User: The target is a conjugative transposon membrane protein from Streptococcus, or possibly one domain of it, and the binder is an antibody Fv.

Target: MQLFQQIVTYLGAAGTMIGLFGVWMGWQDFSAGKINENAMQQSKGQTAMIYGGLTAAVSAGIATAIVTQMNALGL

Starting Fv: VH: QVQLKQSGPGLVQPSQSLSITCTVSGFSLSDYAMHWVRQSPGKGLEWLGVIWASGKTNYNTPFTSRLSINKDNSKSQVFFKMNSLQSNDTAIYYCARTPSPSELGLAYWGQGTLVTVSA VL: DILLTQSPVILSVSPGERVSFSCRASQSVLGILHWYQQRTNGSPRLLIKYASELVDGIPSRFSGSGSGTDFTLSINSVESEDIADYYCQQQAMPPYTFGAGTKLELK

Where does the antibody sit?

Advisor: On a mostly helical site combining the target's N-terminal region, around Q5 and T9, with its C-terminal stretch, from A63 to G74. The surface offers small nonpolar side chains, threonines and amides. HC and LC mark the antibody's heavy and light chains, residues without either label are the target's, and numbering is sequential along each chain. Structures and binding changes alike are computed rather than measured, reflecting how favorable each variant's modelled interface looks.

User: What does LC L30→I + A92→W do?

Advisor: Predicted affinity decreases, and the starting design remains the running best. LC L30 in CDR-L1 normally rests against T9, A63 and V67, while the backbone of LC A92 in CDR-L3 hydrogen-bonds to N71. The variant has no reliable placement on the target. Altered branching or added bulk could disturb the fit, but neither mutation can be singled out.

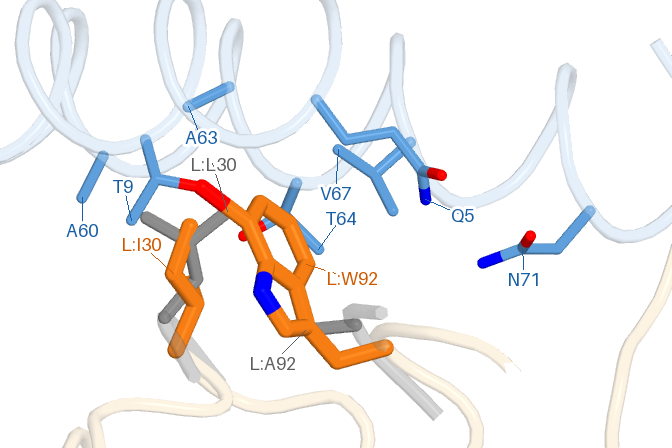
LC L30→I + A92→W near target T9, A63, V67 and N71, with old side chains gray, new ones orange and target residues blue. Dashes in these pictures mark polar contacts in a single prediction; the text follows the consensus of the predictions, so the two can differ.

User: And HC S102→F, in CDR-H3?

Advisor: Predicted affinity holds steady, so it is not kept. The serine only grazes T68, Q69 and A72. The phenylalanine bonds to Q69 through its backbone, but its ring finds no clear packing partner.

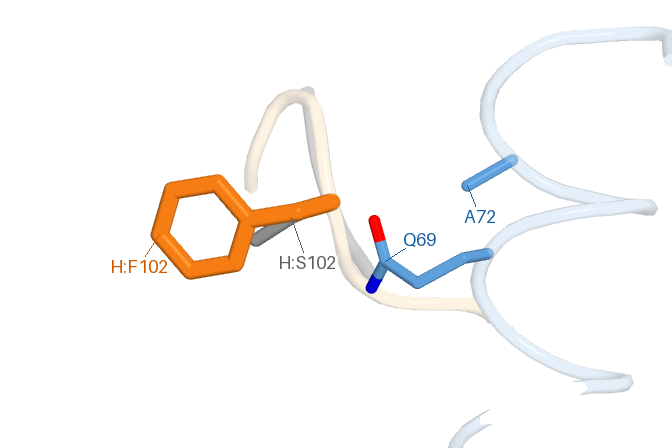
HC S102→F beside target Q69 and A72.

User: What about LC S28→W, in CDR-L1?

Advisor: Predicted affinity increases, making this the running best. Where serine hardly reaches T9 and A13, tryptophan lies against A13. Alanine's small side chain plausibly leaves room for a broad ring to cover the helix. Elsewhere, LC Y50 gains packing on T64, and LC P94 loses its backbone hydrogen bond to Q2.

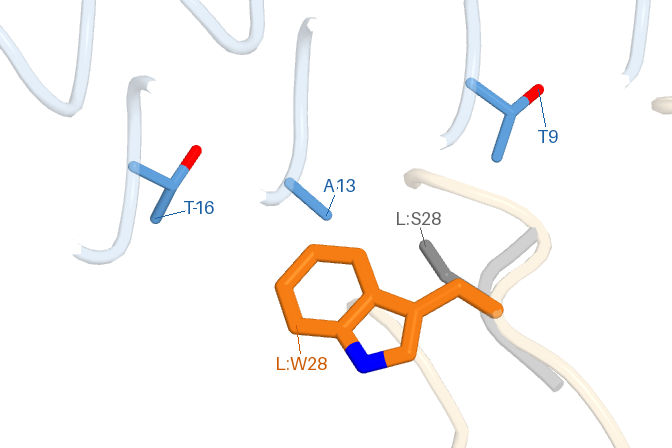
LC S28→W with target T9, A13 and T16.

User: How does LC L30→V fare?

Advisor: It decreases predicted affinity and is dropped. The leucine bridges T9, A63 and V67, and with valine the binding position becomes uncertain. Valine is shorter and, like the earlier isoleucine, branches next to the backbone, so leucine's shape may be what lets it span both parts of the site.

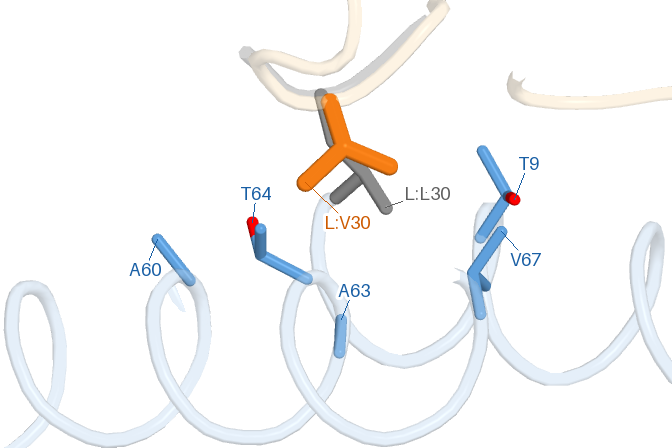
LC L30→V near target T9, A63 and V67.

User: What happens with HC A33→E + LC I32→F?

Advisor: Predicted affinity decreases sharply, and neither is kept. HC A33 in CDR-H1 just brushes A72, while LC I32 in CDR-L1 sits on T64 and V67. No dependable complex emerges. Either a charge beside an uncharged surface or a ring in a tight space could be responsible.

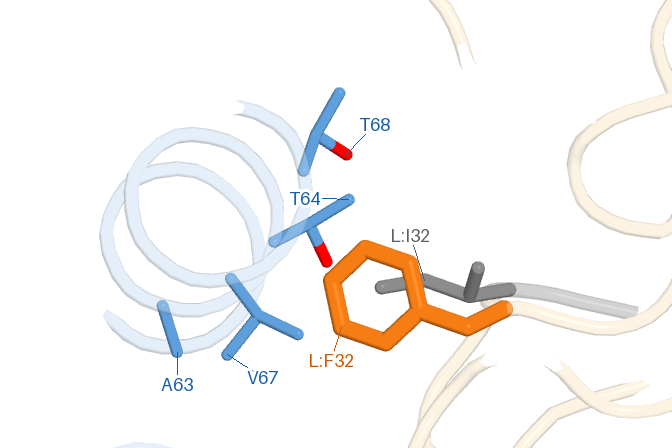
LC I32→F near target T64, V67 and T68, with the variant laid onto the earlier design's pose.

User: And LC P94→R, in CDR-L3?

Advisor: Predicted affinity is about the same, and the running best stands. Proline leans on M1, whereas arginine bonds to Q2 through its backbone and also reaches the backbone of L75. LC M93 gains contact with Q2, but HC W52 loses L73 and LC Y50 loses a hydrogen bond to T68, so the changes may cancel.

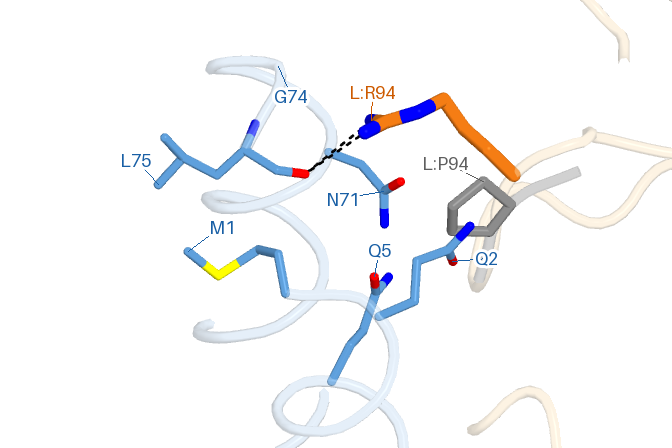
LC P94→R among target M1, Q2 and L75.

User: What does LC I32→F do alone?

Advisor: There is a large decrease in predicted affinity, so isoleucine stays. Its fit against T64 and V67 gives way to an uncertain placement, probably because the rigid ring is too bulky there. This mutation suffices for a loss like the earlier pair's, leaving the effect of HC A33→E unknown.

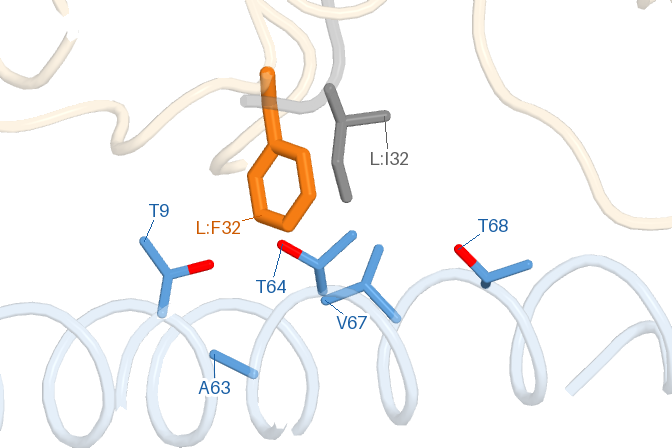
LC I32→F beside target T64, V67 and T68.

User: How about LC Y50→Q, in CDR-L2?

Advisor: Predicted affinity shows no real change, and tyrosine is retained. It packs against T64 and T68 and hydrogen-bonds to T68. Glutamine keeps only the bond, while the HC S102 backbone gains one to Q69. The ring seems dispensable when a polar group still meets T68.

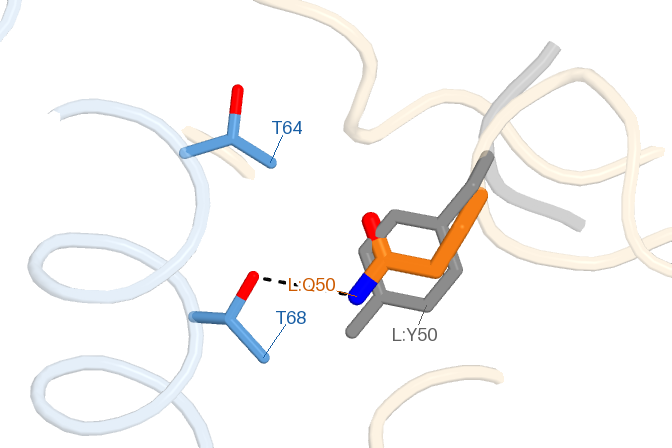
LC Y50→Q with target T64 and T68.

User: And HC A33→V + K56→A?

Advisor: The pair leaves predicted affinity level and is not adopted. Valine skims A72 just as alanine does. In CDR-H2, losing HC K56 removes a hydrogen bond to the G74 backbone. HC W52 trades packing on N71 and A72 for a bond to the N71 backbone, and LC contacts shift too. The lysine's bond looks expendable in this combination.

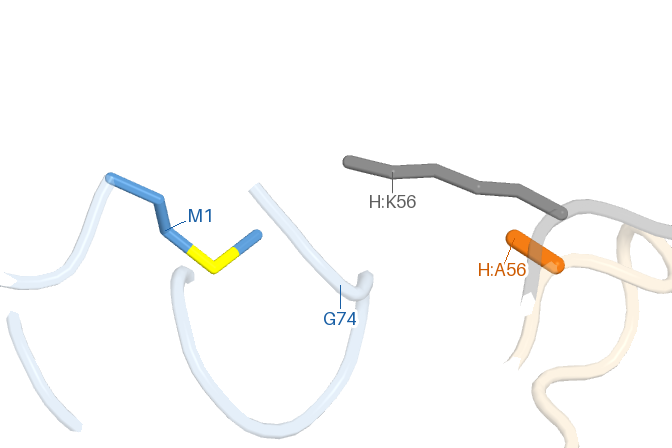
HC K56→A near target M1 and G74.

User: What about LC Y96→H, in CDR-L3?

Advisor: Predicted affinity decreases, so the running best is unchanged. Tyrosine both presses against N71 and hydrogen-bonds to it, whereas the histidine variant cannot be placed with confidence. The smaller ring may fall short of that asparagine.

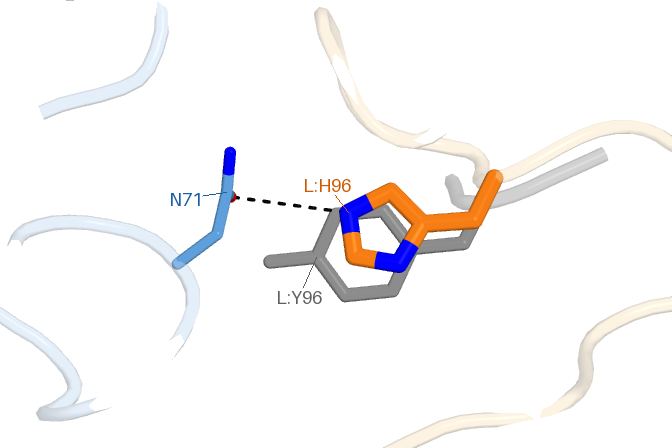
LC Y96→H beside target N71.

User: And LC P94→S?

Advisor: Predicted affinity stays about where it is, and serine is not kept. It exchanges proline's contact with M1 for a backbone bond to Q2. LC W28 gains T16, while HC W52 loses packing on N71 and A72, and LC Y96 loses its bond to N71. This position appears tolerant, as does the loss of that tyrosine bond.

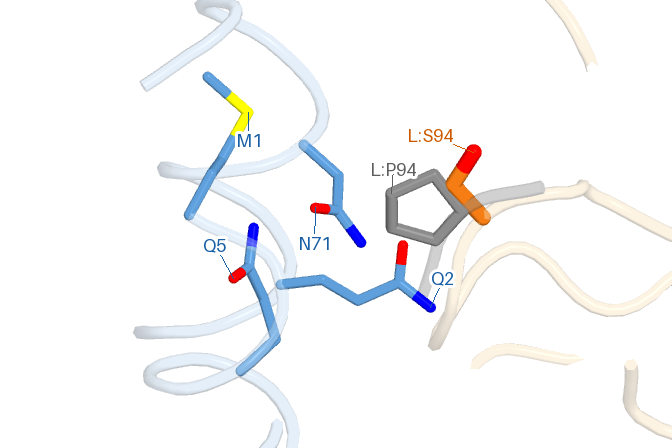
LC P94→S near target M1 and Q2.

User: What does LC A92→V + P94→R give?

Advisor: An increase in predicted affinity, and both join the running best. Valine preserves the backbone bond to N71 and adds nonpolar contact with V67. Arginine replaces the M1 contact with packing and a backbone bond at Q2, plus a bond to the L75 backbone. Since arginine alone is neutral, valine probably contributes, though it may need its partner.

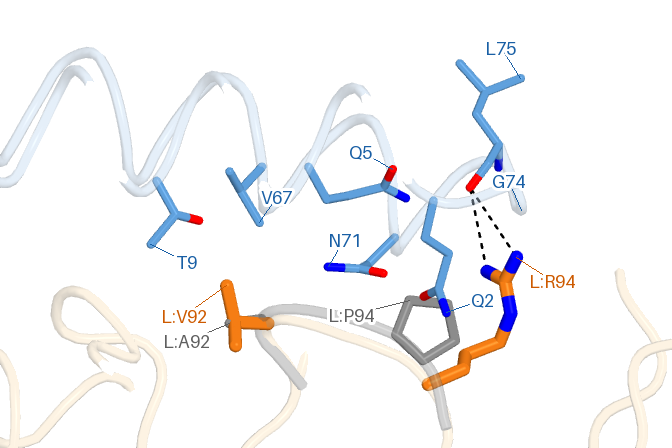
LC A92→V + P94→R with target Q2, V67, N71 and L75.

User: How does LC G31→Q, in CDR-L1, compare?

Advisor: Predicted affinity increases, and the glutamine is carried forward. Glycine scarcely meets T64, whereas the new residue forms a backbone hydrogen bond to it. LC W28 also gains T16, although HC L104 loses A72 and LC V92 loses V67. A polar residue suits a neighboring threonine, but the benefit may also come from the loop settling differently.

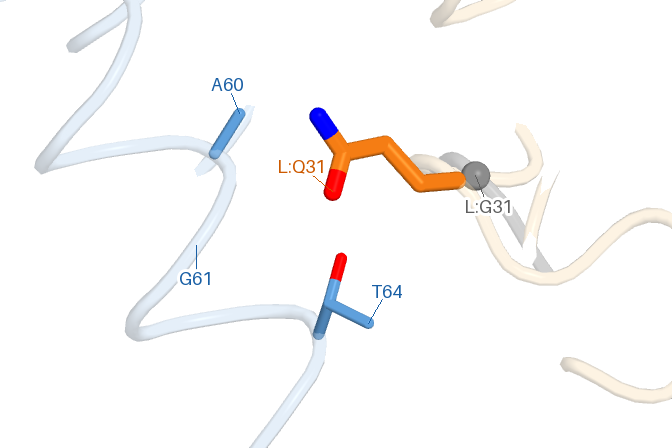
LC G31→Q beside target A60, G61 and T64.

User: And LC W28→L?

Advisor: Leucine decreases predicted affinity, so tryptophan stays. In the running best, the ring covers T9, A13 and T16, while leucine reaches only T9 and Y10. LC M93 also loses Q6, and gains at N71 and A72 do not compensate. Together with the serine result, this suggests that broad coverage along the helix matters.

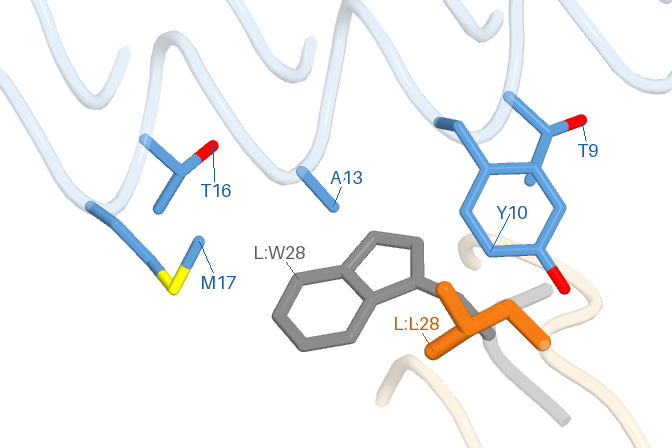
LC W28→L against target T9, Y10, A13 and T16.

User: What about LC Y50→W?

Advisor: Predicted affinity decreases, and the mutation is dropped. Tryptophan still touches T68 but gives up the hydrogen bond and the contact with T64. LC W28 loses T16, while several HC contacts appear. Tyrosine and glutamine both bond to T68 and fare alike, so the missing bond is a plausible cause, as is the extra bulk.

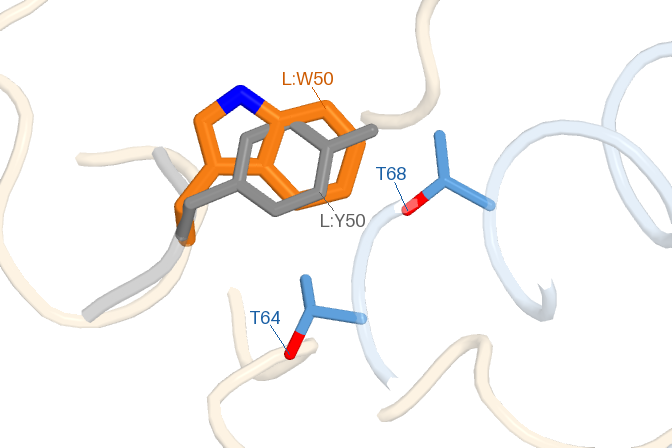
LC Y50→W with target T64 and T68.

User: And HC N58→A, in CDR-H2?

Advisor: Predicted affinity increases, giving a new running best. Asparagine only brushes G74, and alanine makes no lasting contact, so direct contacts do not explain the result. The smaller residue may let HC W52 resettle: it swaps packing on N71 and A72 for L73 and a bond to the N71 backbone. HC L104 regains A72, while LC R94 loses its bond to L75.

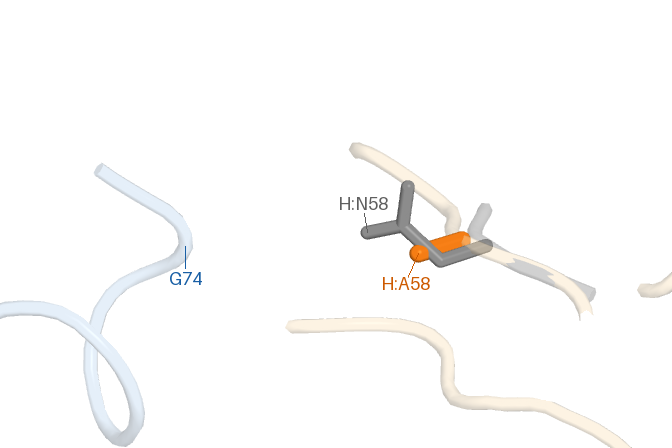
HC N58→A near target G74.

User: What does HC K56→S do?

Advisor: Predicted affinity is essentially unchanged, and lysine is retained. Serine loses the bond to the G74 backbone and makes no persistent contact in its place. As with alanine, this suggests the bond adds little.

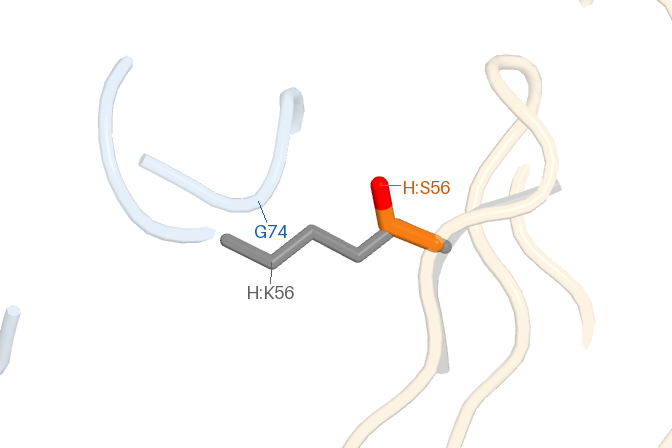
HC K56→S near target G74.

User: Which design is best overall?

Advisor: The one carrying LC S28→W + G31→Q + A92→V + P94→R with HC N58→A. Its predicted affinity increases greatly over the start, and its interface is modelled with confidence.

Final Fv: VH: QVQLKQSGPGLVQPSQSLSITCTVSGFSLSDYAMHWVRQSPGKGLEWLGVIWASGKTAYNTPFTSRLSINKDNSKSQVFFKMNSLQSNDTAIYYCARTPSPSELGLAYWGQGTLVTVSA VL: DILLTQSPVILSVSPGERVSFSCRASQWVLQILHWYQQRTNGSPRLLIKYASELVDGIPSRFSGSGSGTDFTLSINSVESEDIADYYCQQQVMRPYTFGAGTKLELK

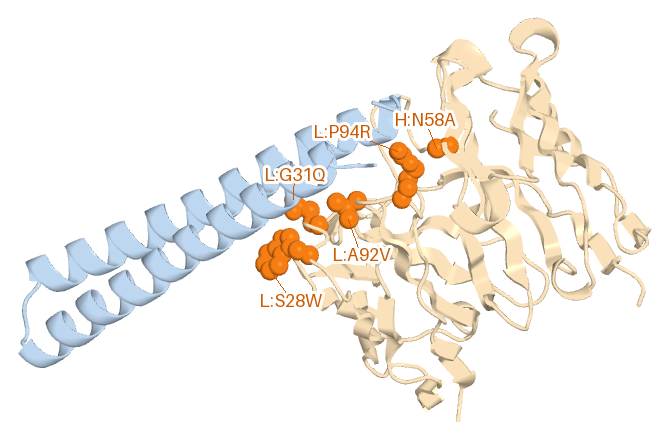
The whole final complex, with the target pale blue, the binder pale orange and side chains that differ from the start as orange spheres.

User: What does this target want from a binder?

Advisor: The predictions favor closely fitted nonpolar side chains on its helices, with polar partners for its threonines. LC 28 benefits from a broad ring, with tryptophan finally covering T9, A13, T16 and M17. Leucine at LC 30 bridges T9, A63 and V67, and isoleucine at LC 32 fits T64 and V67. Glutamine at LC 31 bonds to T64, and tyrosine or glutamine at LC 50 bonds to T68.

N71 is a hub, met by LC Y96, the backbones of LC Q91 and V92, and HC W52 and L104. Valine at LC 92 is favored alongside arginine at LC 94, as is a small residue at HC 58. HC 56, HC 102 and LC 94 by itself tolerate the changes tried.

The predictions argue against phenylalanine at LC 32 above all, and also against leucine at LC 28, valine at LC 30, tryptophan at LC 50 and histidine at LC 96.